Q: The target is a diguanylate cyclase from the PVC group.

Target sequence: MSDIPTSLPLWLALLSLSEQATRDWLTGLHNRRYFEETLADHIAAANRYDRKLSLVLFDIDHFKQINDRNGHEAGDSALKHFGKILQATTRAADIVCRYGGDEFAVILPETGRENAERFAQRVIAKQKYPTVTTGIAALPSANLVAAADADLMLRKRESRRSPSQ

Starting binder: MTLTNEEFEAKVAAIVAKGKEKGMDVETFEGNLYFPFIAIGADLTEAQYDRMDEAVEEWDAAQ

In silico complex, binder last:
């Protein structure tokens, strides 16, 4: 009859542990583990119901140099600041995650490539310093993360080659 | 958090003076200029962002 735990303090402890297991302490964003699990669920649902889905990766430019030159508190401030920009630019249905040390990921449900690019440009416009590089991919894709990462690496390579544009 | 332009300019001037005292390269100076405002969550105007970009450019040119 009762599928609810017999101890309410145990439920509260489990909720707190779930937050610690799914959230990044510094930024308050979801962590990489949560991202990977949630993305898999969104891909499955999007494929099943023939819905759009996009992924945007962000990487903070020169993040190691910022830590080296301005100290780790500056690096932490950069991470927290960018996390706030992402949260202010996304909708409730969007999933915002800290994917790595200076890497962030945003899952955009019901969003095609073109609108994902518009979202990325809004983020870039708000993030004055430090600048970020983006990588974008949309379904259909055999591996959405790999495609977004390849796009990110391509844009980083174009920056190093000093493109005329 | 909103700063008056006087408060903003005073902070910029102090950072410039400290950068000269310590002989900062342009990349260190740029971070030392931006991060105090980032850390307090300052709501800077576009003109104030332009002023900081100008300060970094002037610093770079003076190297």
């Amino acid at each position: 009859m009762s599928d609810i735990p017999t101890s309410l303090p145990l439920w509260l402890a489990l909720l707190s542990l779930s937050e610690q297991a799914t959230r990044d302490w510094l930024t308050g964003l979801h962590n990489r583990r949560y991202f990977e699990e949630t993305l898999a669920d969104h891909i499955a649902a999007a494929n099943r119901y023939d819905r759009k889905l996009s992924l945007v990766l962000f990487d903070i430019d020169h993040f190691k140099q910022i830590n080296d030159r301005n100290g780790h508190e500056a690096g932490d401030s950069a991470l927290k600041h960018f996390g706030k920009i992402l949260q202010a630019t996304t909708r409730a249905a969007d999933i915002v995650c800290r994917y790595g040390g200076d890497e962030f990921a945003v899952i955009l449900p019901e969003t095609g490539r073109e609108n994902a690019e518009r979202f990325a440009q809004r983020v870039i416009a708000k993030q004055k310093y430090p600048t970020v590089t983006t990588g974008i991919a949309a379904l259909p894709s055999a591996n959405l993360v790999a495609a977004a990462d390849a796009d990110l690496m391509l844009r980083k390579r174009e920056s190093r080659r000093s493109p005329s544009q | 958090m909103t700063l008056t332009n006087e408060e903003f300019e005073a902070k910029v001037a102090a950072i410039v003076a400290k950068g000269k005292e310590k002989g900062m390269d342009v990349e260190t100076f740029e971070g030392n200029l931006y991060f105090p405002f980032i850390a307090i969550g300052a709501d800077l105007t576009e003109a104030q962002y332009d002023r900081m970009d100008e300060a970094v450019e002037e610093w770079d040119a003076a190297q």

A: All structures and binding effects here are computed predictions, so experiments might show something different.

Q: The first step is E30S, in the binder's second helix, where the glutamate rests against the target's Y129. Would binding suffer?

A: Yes, predicted binding suffers badly, and the binder no longer has a reliable placement on the target. Serine may be too short to reach the tyrosine ring.

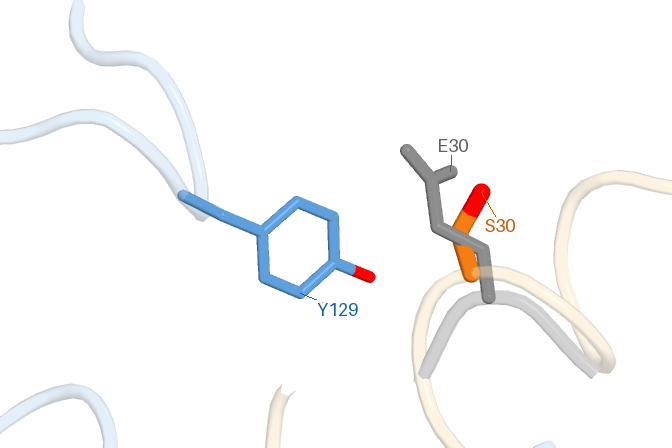
E30S is shown by target Y129, with the old side chain gray, the new one orange and the target blue. These views use one predicted model apiece and draw its polar contacts as dashes; only those that persist from model to model count as bonds in the text.

Q: Suppose I introduce F35P. This second-helix phenylalanine nestles among the target's I66, N70, A74, A78 and Y129. What happens to binding?

A: Predicted binding decreases sharply, with no dependable bound arrangement. Proline removes a broad nonpolar surface and lacks the backbone NH that a helix uses for hydrogen bonding, so both packing and helix shape could suffer.

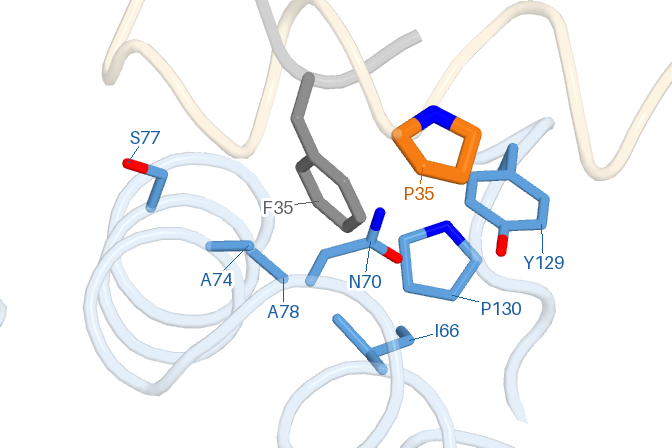
F35P is shown with target I66, N70, A74, S77, A78, Y129 and P130.

Q: True or false: E30F, replacing the glutamate that lies against target Y129, would boost affinity.

A: False; predicted affinity goes far down. Two aromatic rings can stack, but no trustworthy complex emerges here. Extra bulk apparently cannot stand in for glutamate's charge or flexibility.

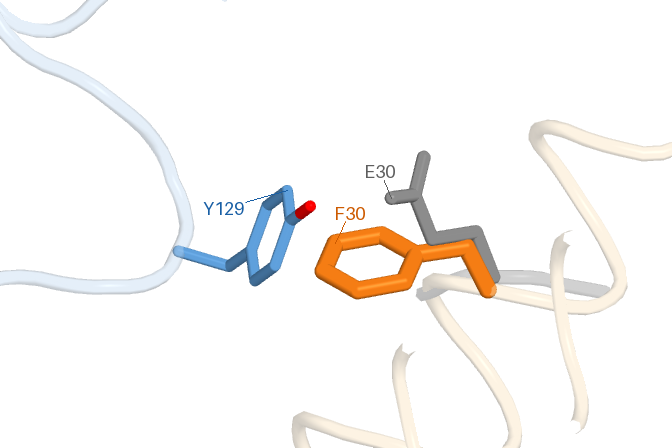
E30F is shown beside target Y129.

Q: After E30V, at that same contact with target Y129, does the binder bind more or less avidly?

A: Less avidly, the prediction suggests. The loss is clear, though smaller than with serine or phenylalanine, and the binder's position is again uncertain. Valine also lacks glutamate's reach and charge, but the contacts don't explain why it costs less.

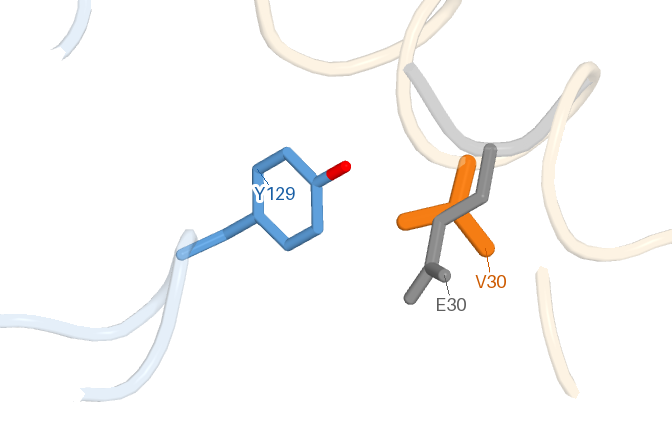
E30V is shown beside target Y129.

Q: The binder's Y34, a helical turn along, also leans on target Y129. Is it true that Y34F would leave binding unaffected?

A: Yes, predicted binding is essentially unaffected. Phenylalanine still meets Y129, suggesting that the ring makes this contact and the hydroxyl adds little. With no gain, the working design keeps Y34.

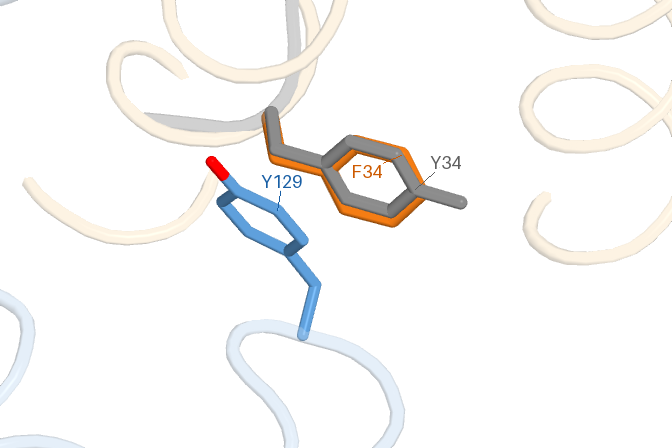
Y34F is shown beside target Y129.

Q: If E30I replaced the glutamate next to target Y129, would binding suffer?

A: Yes, it is predicted to suffer greatly, and the binder finds no convincing fit. Small polar, aromatic and branched replacements all fall short, so a flexible, charged side chain may matter here, even though E30 shows no salt bridge to the target.

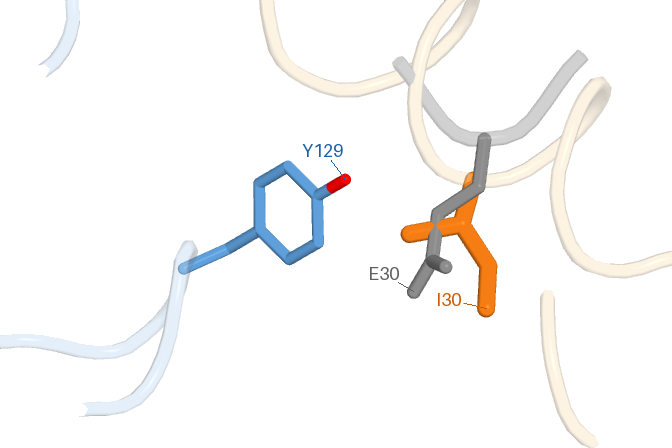
E30I is shown beside target Y129.

Q: Say I introduce F35Y, adding a hydroxyl to the ring that sits among target I66, N70, A74, A78 and Y129. What happens?

A: Computed binding decreases steeply, leaving the bound arrangement unresolved. The likely difficulty is that a snug, largely nonpolar pocket offers the hydroxyl neither room nor a good hydrogen-bond partner.

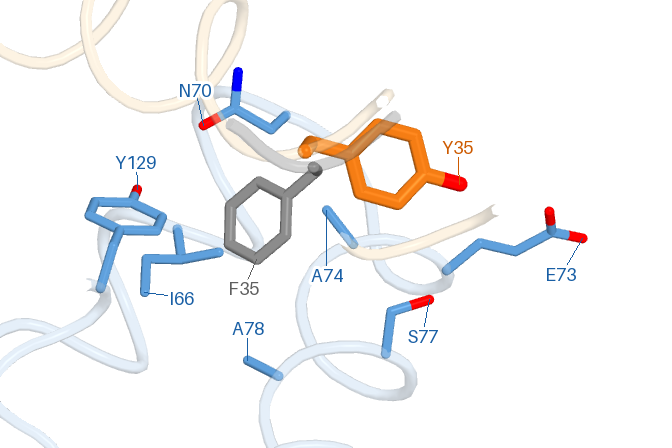
F35Y is shown with target I66, N70, E73, A74, S77, A78 and Y129.

Q: The binder's loop residue D25 only grazes target R69, while Y49 in its third helix lies against target K128. True or false: D25W with Y49W would boost affinity.

A: False; modelled affinity falls a long way, and the binder cannot be placed with confidence. Losing a negative charge near R69 or crowding K128 could be responsible, but this step cannot separate the substitutions.

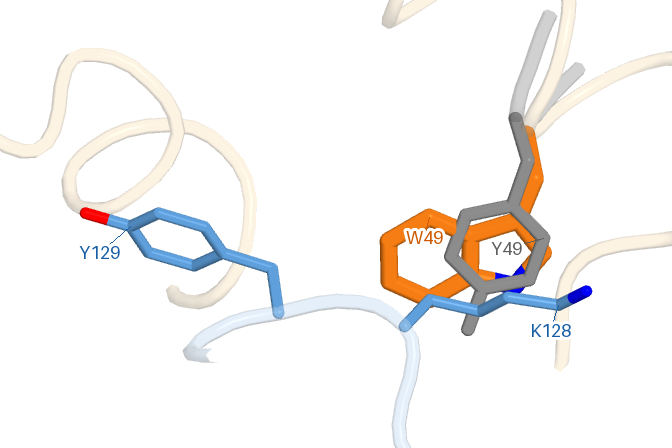
Y49W is shown with target K128 and Y129, the variant laid onto the earlier design's pose.

Q: D25Y alters that light touch on target R69, and Y34L replaces a ring resting on target Y129. After both, is binding more or less avid?

A: Much less avid, by prediction, with no settled geometry to inspect. Leucine may be a poor substitute for a flat ring against Y129, but the loop substitution could equally account for the loss.

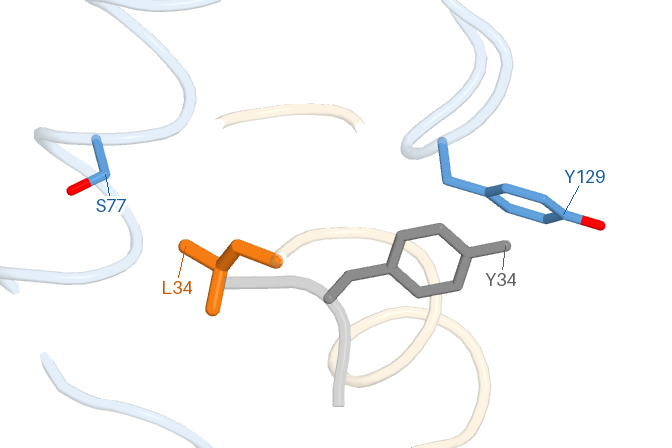
Y34L is shown with target S77 and Y129.

Q: F35Y changes the ring among target I66, N70, A74, A78 and Y129, and Y49E changes the one against target K128. Is it true that together they would leave binding unaffected?

A: No, predicted binding drops heavily, and no reliable complex appears. Glutamate could in principle pair with lysine, but F35Y alone already causes a large loss, so the effect of Y49E remains unknown.

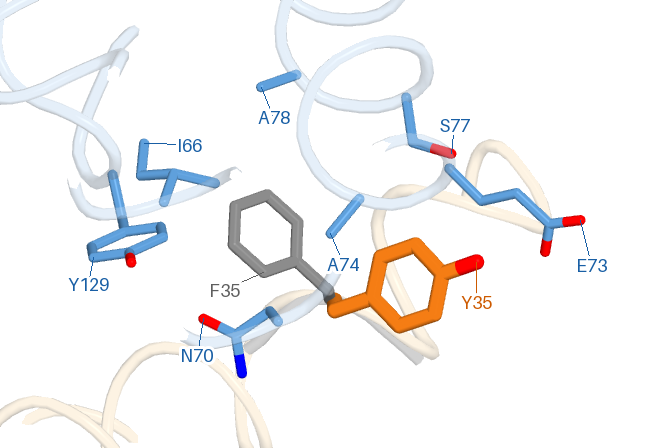
F35Y is shown among target I66, N70, E73, A74, S77, A78 and Y129.

Q: If F35N were made, where phenylalanine fills the pocket of target I66, N70, A74, A78 and Y129, would binding suffer?

A: Yes, severely in the prediction, which gives no clear docking position. Asparagine is smaller and polar, and probably leaves the pocket underfilled. Taken with proline and tyrosine, it suggests a need for both phenylalanine's shape and its nonpolar character.

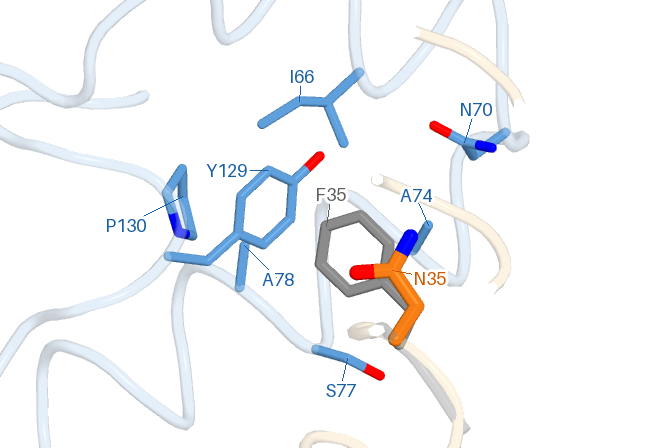
F35N is shown with target I66, N70, A74, S77, A78, Y129 and P130.

Q: Suppose I introduce D25F alone, at the loop aspartate that brushes target R69. What happens to binding?

A: Predicted binding decreases greatly, and the binder's placement becomes doubtful. So slight a contact hardly explains this. Aspartate may attract R69 from a distance or help shape the loop, which raises the possibility that the aromatics at position 25 also hurt the earlier pairs.

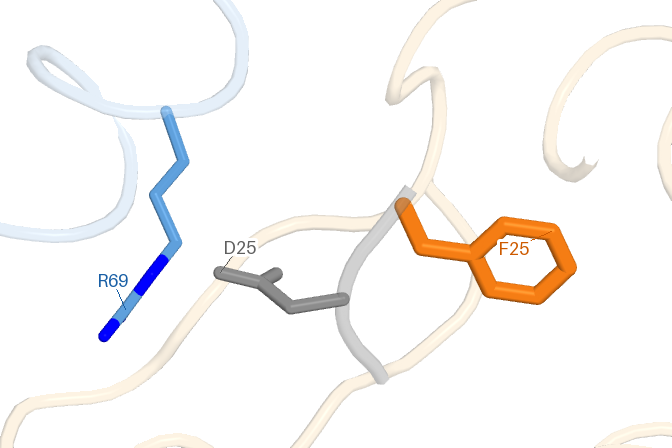
D25F is shown with target R69, the variant laid onto the earlier design's pose.

Q: The binder's G41, in the loop after the second helix, has no lasting contact with the target. True or false: G41D would boost affinity.

A: True, predicted affinity goes up. The new aspartate forms a salt bridge with the target's K84, and the gain probably comes from pairing with a positive charge that glycine leaves unused. G41D enters the working design.

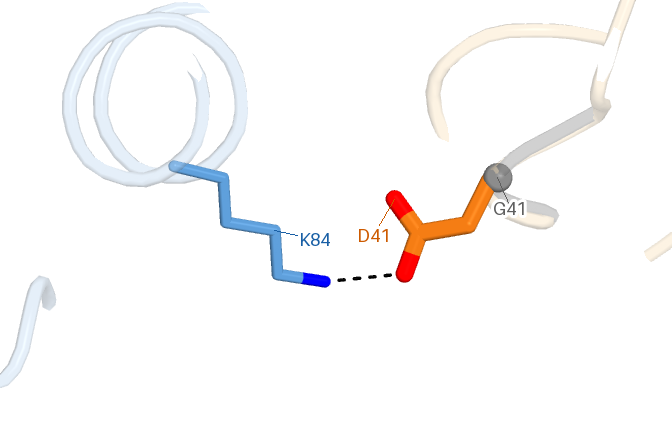
G41D is shown beside target K84.

Q: The binder's G31, in the second helix, makes only glancing contact with target N70 and Y129. After G31Q, is binding more or less avid?

A: Far less avid than the working design, according to the prediction, and without a credible bound position. Glycine's lack of a side chain may let the helix approach the target closely, whereas glutamine would wedge them apart. G31 stays.

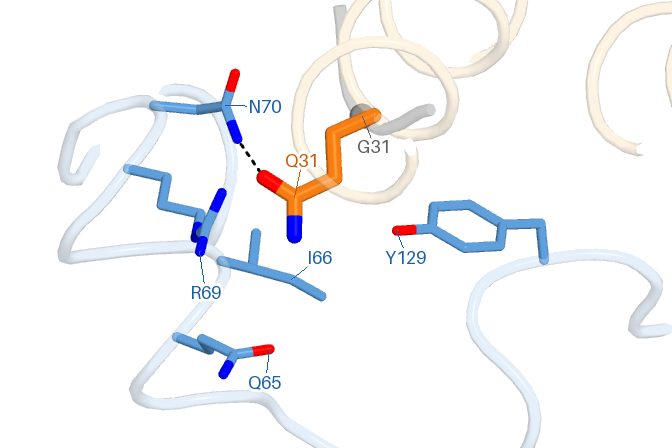
G31Q is shown with target Q65, I66, R69, N70 and Y129.

Q: Further along that helix, the binder's I38 touches target S77, H81 and Y129. Is it true that I38Y would leave binding unaffected?

A: No, binding is expected to rise. Tyrosine gives up the S77 contact but still presses against H81 and Y129, and it adds a hydrogen bond to the backbone of Y129. A ring suited to aromatic neighbours, tipped with a hydroxyl that finds a partner, plausibly explains the gain. I38Y joins G41D in the working design.

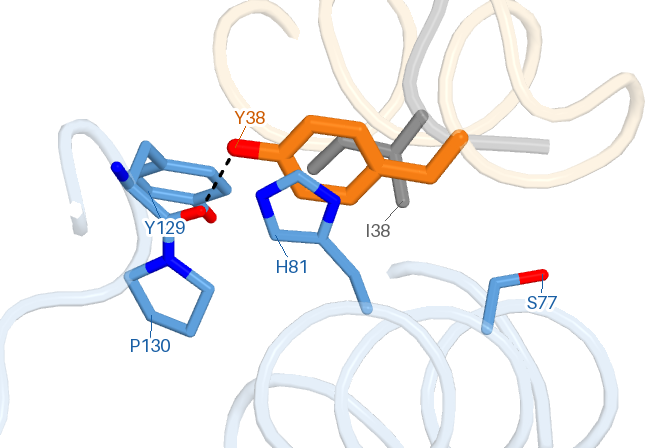
I38Y is shown with target S77, H81, Y129 and P130.

Q: If Y38V replaced that tyrosine, which contacts target H81 and Y129 and bonds to the latter's backbone, would binding suffer?

A: Yes, modelled binding suffers greatly. Valine touches target S77 and H81 but loses both the packing and the hydrogen bond with Y129. Elsewhere, the binder's N32 loses its hydrogen bond to target N70, hinting that the short side chain lets the helix shift. The working design keeps Y38.

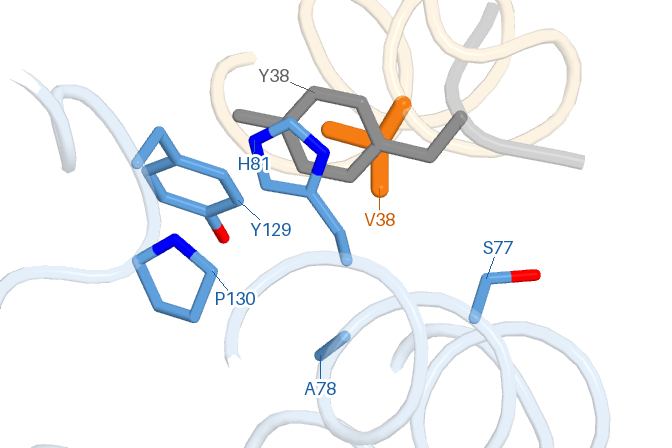
Y38V is shown with target S77, A78, H81, Y129 and P130.

Q: Say I introduce M52L and W59Y together. Both sit in the binder's third helix, and neither consistently touches the target. What happens to binding?

A: Predicted binding increases, and both substitutions are carried forward. Neither new residue makes a stable contact with the target, so the contacts don't explain the gain. The binder's own helices may fit together better, but neither substitution can be credited individually.

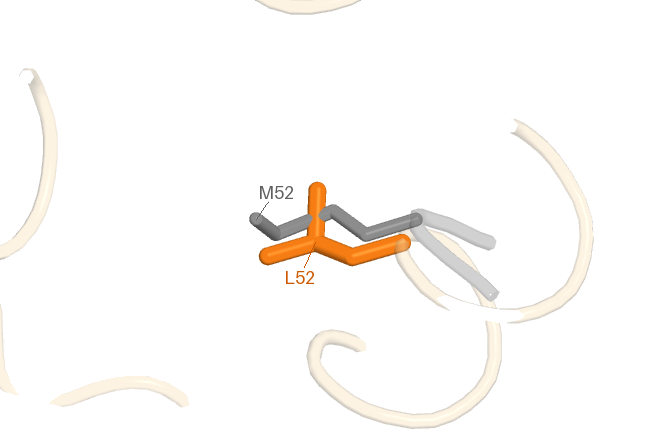
M52L is shown, with no target residue near enough to be drawn.

Q: Which design comes out best overall?

A: The one carrying I38Y, G41D, M52L and W59Y, which is predicted to bind far better than the start.

Final binder: MTLTNEEFEAKVAAIVAKGKEKGMDVETFEGNLYFPFYAIDADLTEAQYDRLDEAVEEYDAAQ

Its interface is modelled with confidence. Alongside the contacts gained by Y38 and D41, the binder's F35 now also reaches target P130, and its E46 forms a salt bridge with target K128. Neither addition can be traced to a particular substitution.

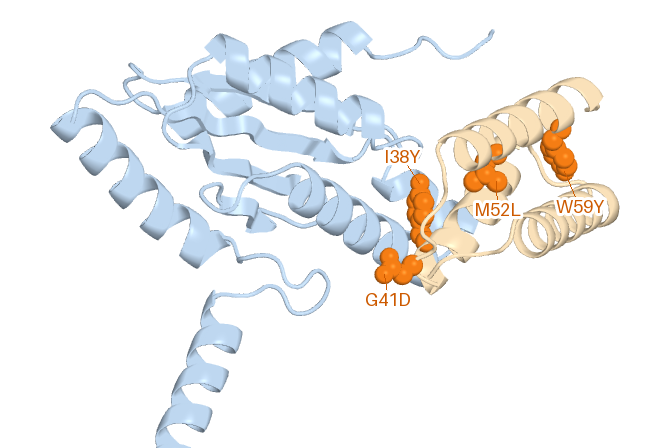
The whole final complex is shown with the target pale blue, the binder pale orange and the side chains that differ from the start as orange spheres.

Q: What does this target want from a binder?

A: The predictions favor a helix lying close against the target's Y129 and its helical surface from I66 to H81. On the binder, that means phenylalanine at 35 for the largely nonpolar pocket, tyrosine at 38 for packing and a backbone hydrogen bond, glutamate at 30 and glycine at 31. Tyrosine and phenylalanine serve about equally at 34. The binder's E27 meets target R69, its T28 and N32 hydrogen-bond to target N70, and its Y49 rests on target K128, though no step isolates their value.

Around that core, the predictions favor acidic binder residues near the target's basic ones: D41 by K84, E46 by K128 and possibly D25 by R69. The binder's L52 and Y59 are favored as a pair, away from the interface. The changes to avoid are proline or added polarity at 35, a short side chain like valine at 38, serine or hydrophobic residues at 30, glutamine's bulk at 31, and an aromatic ring at 25.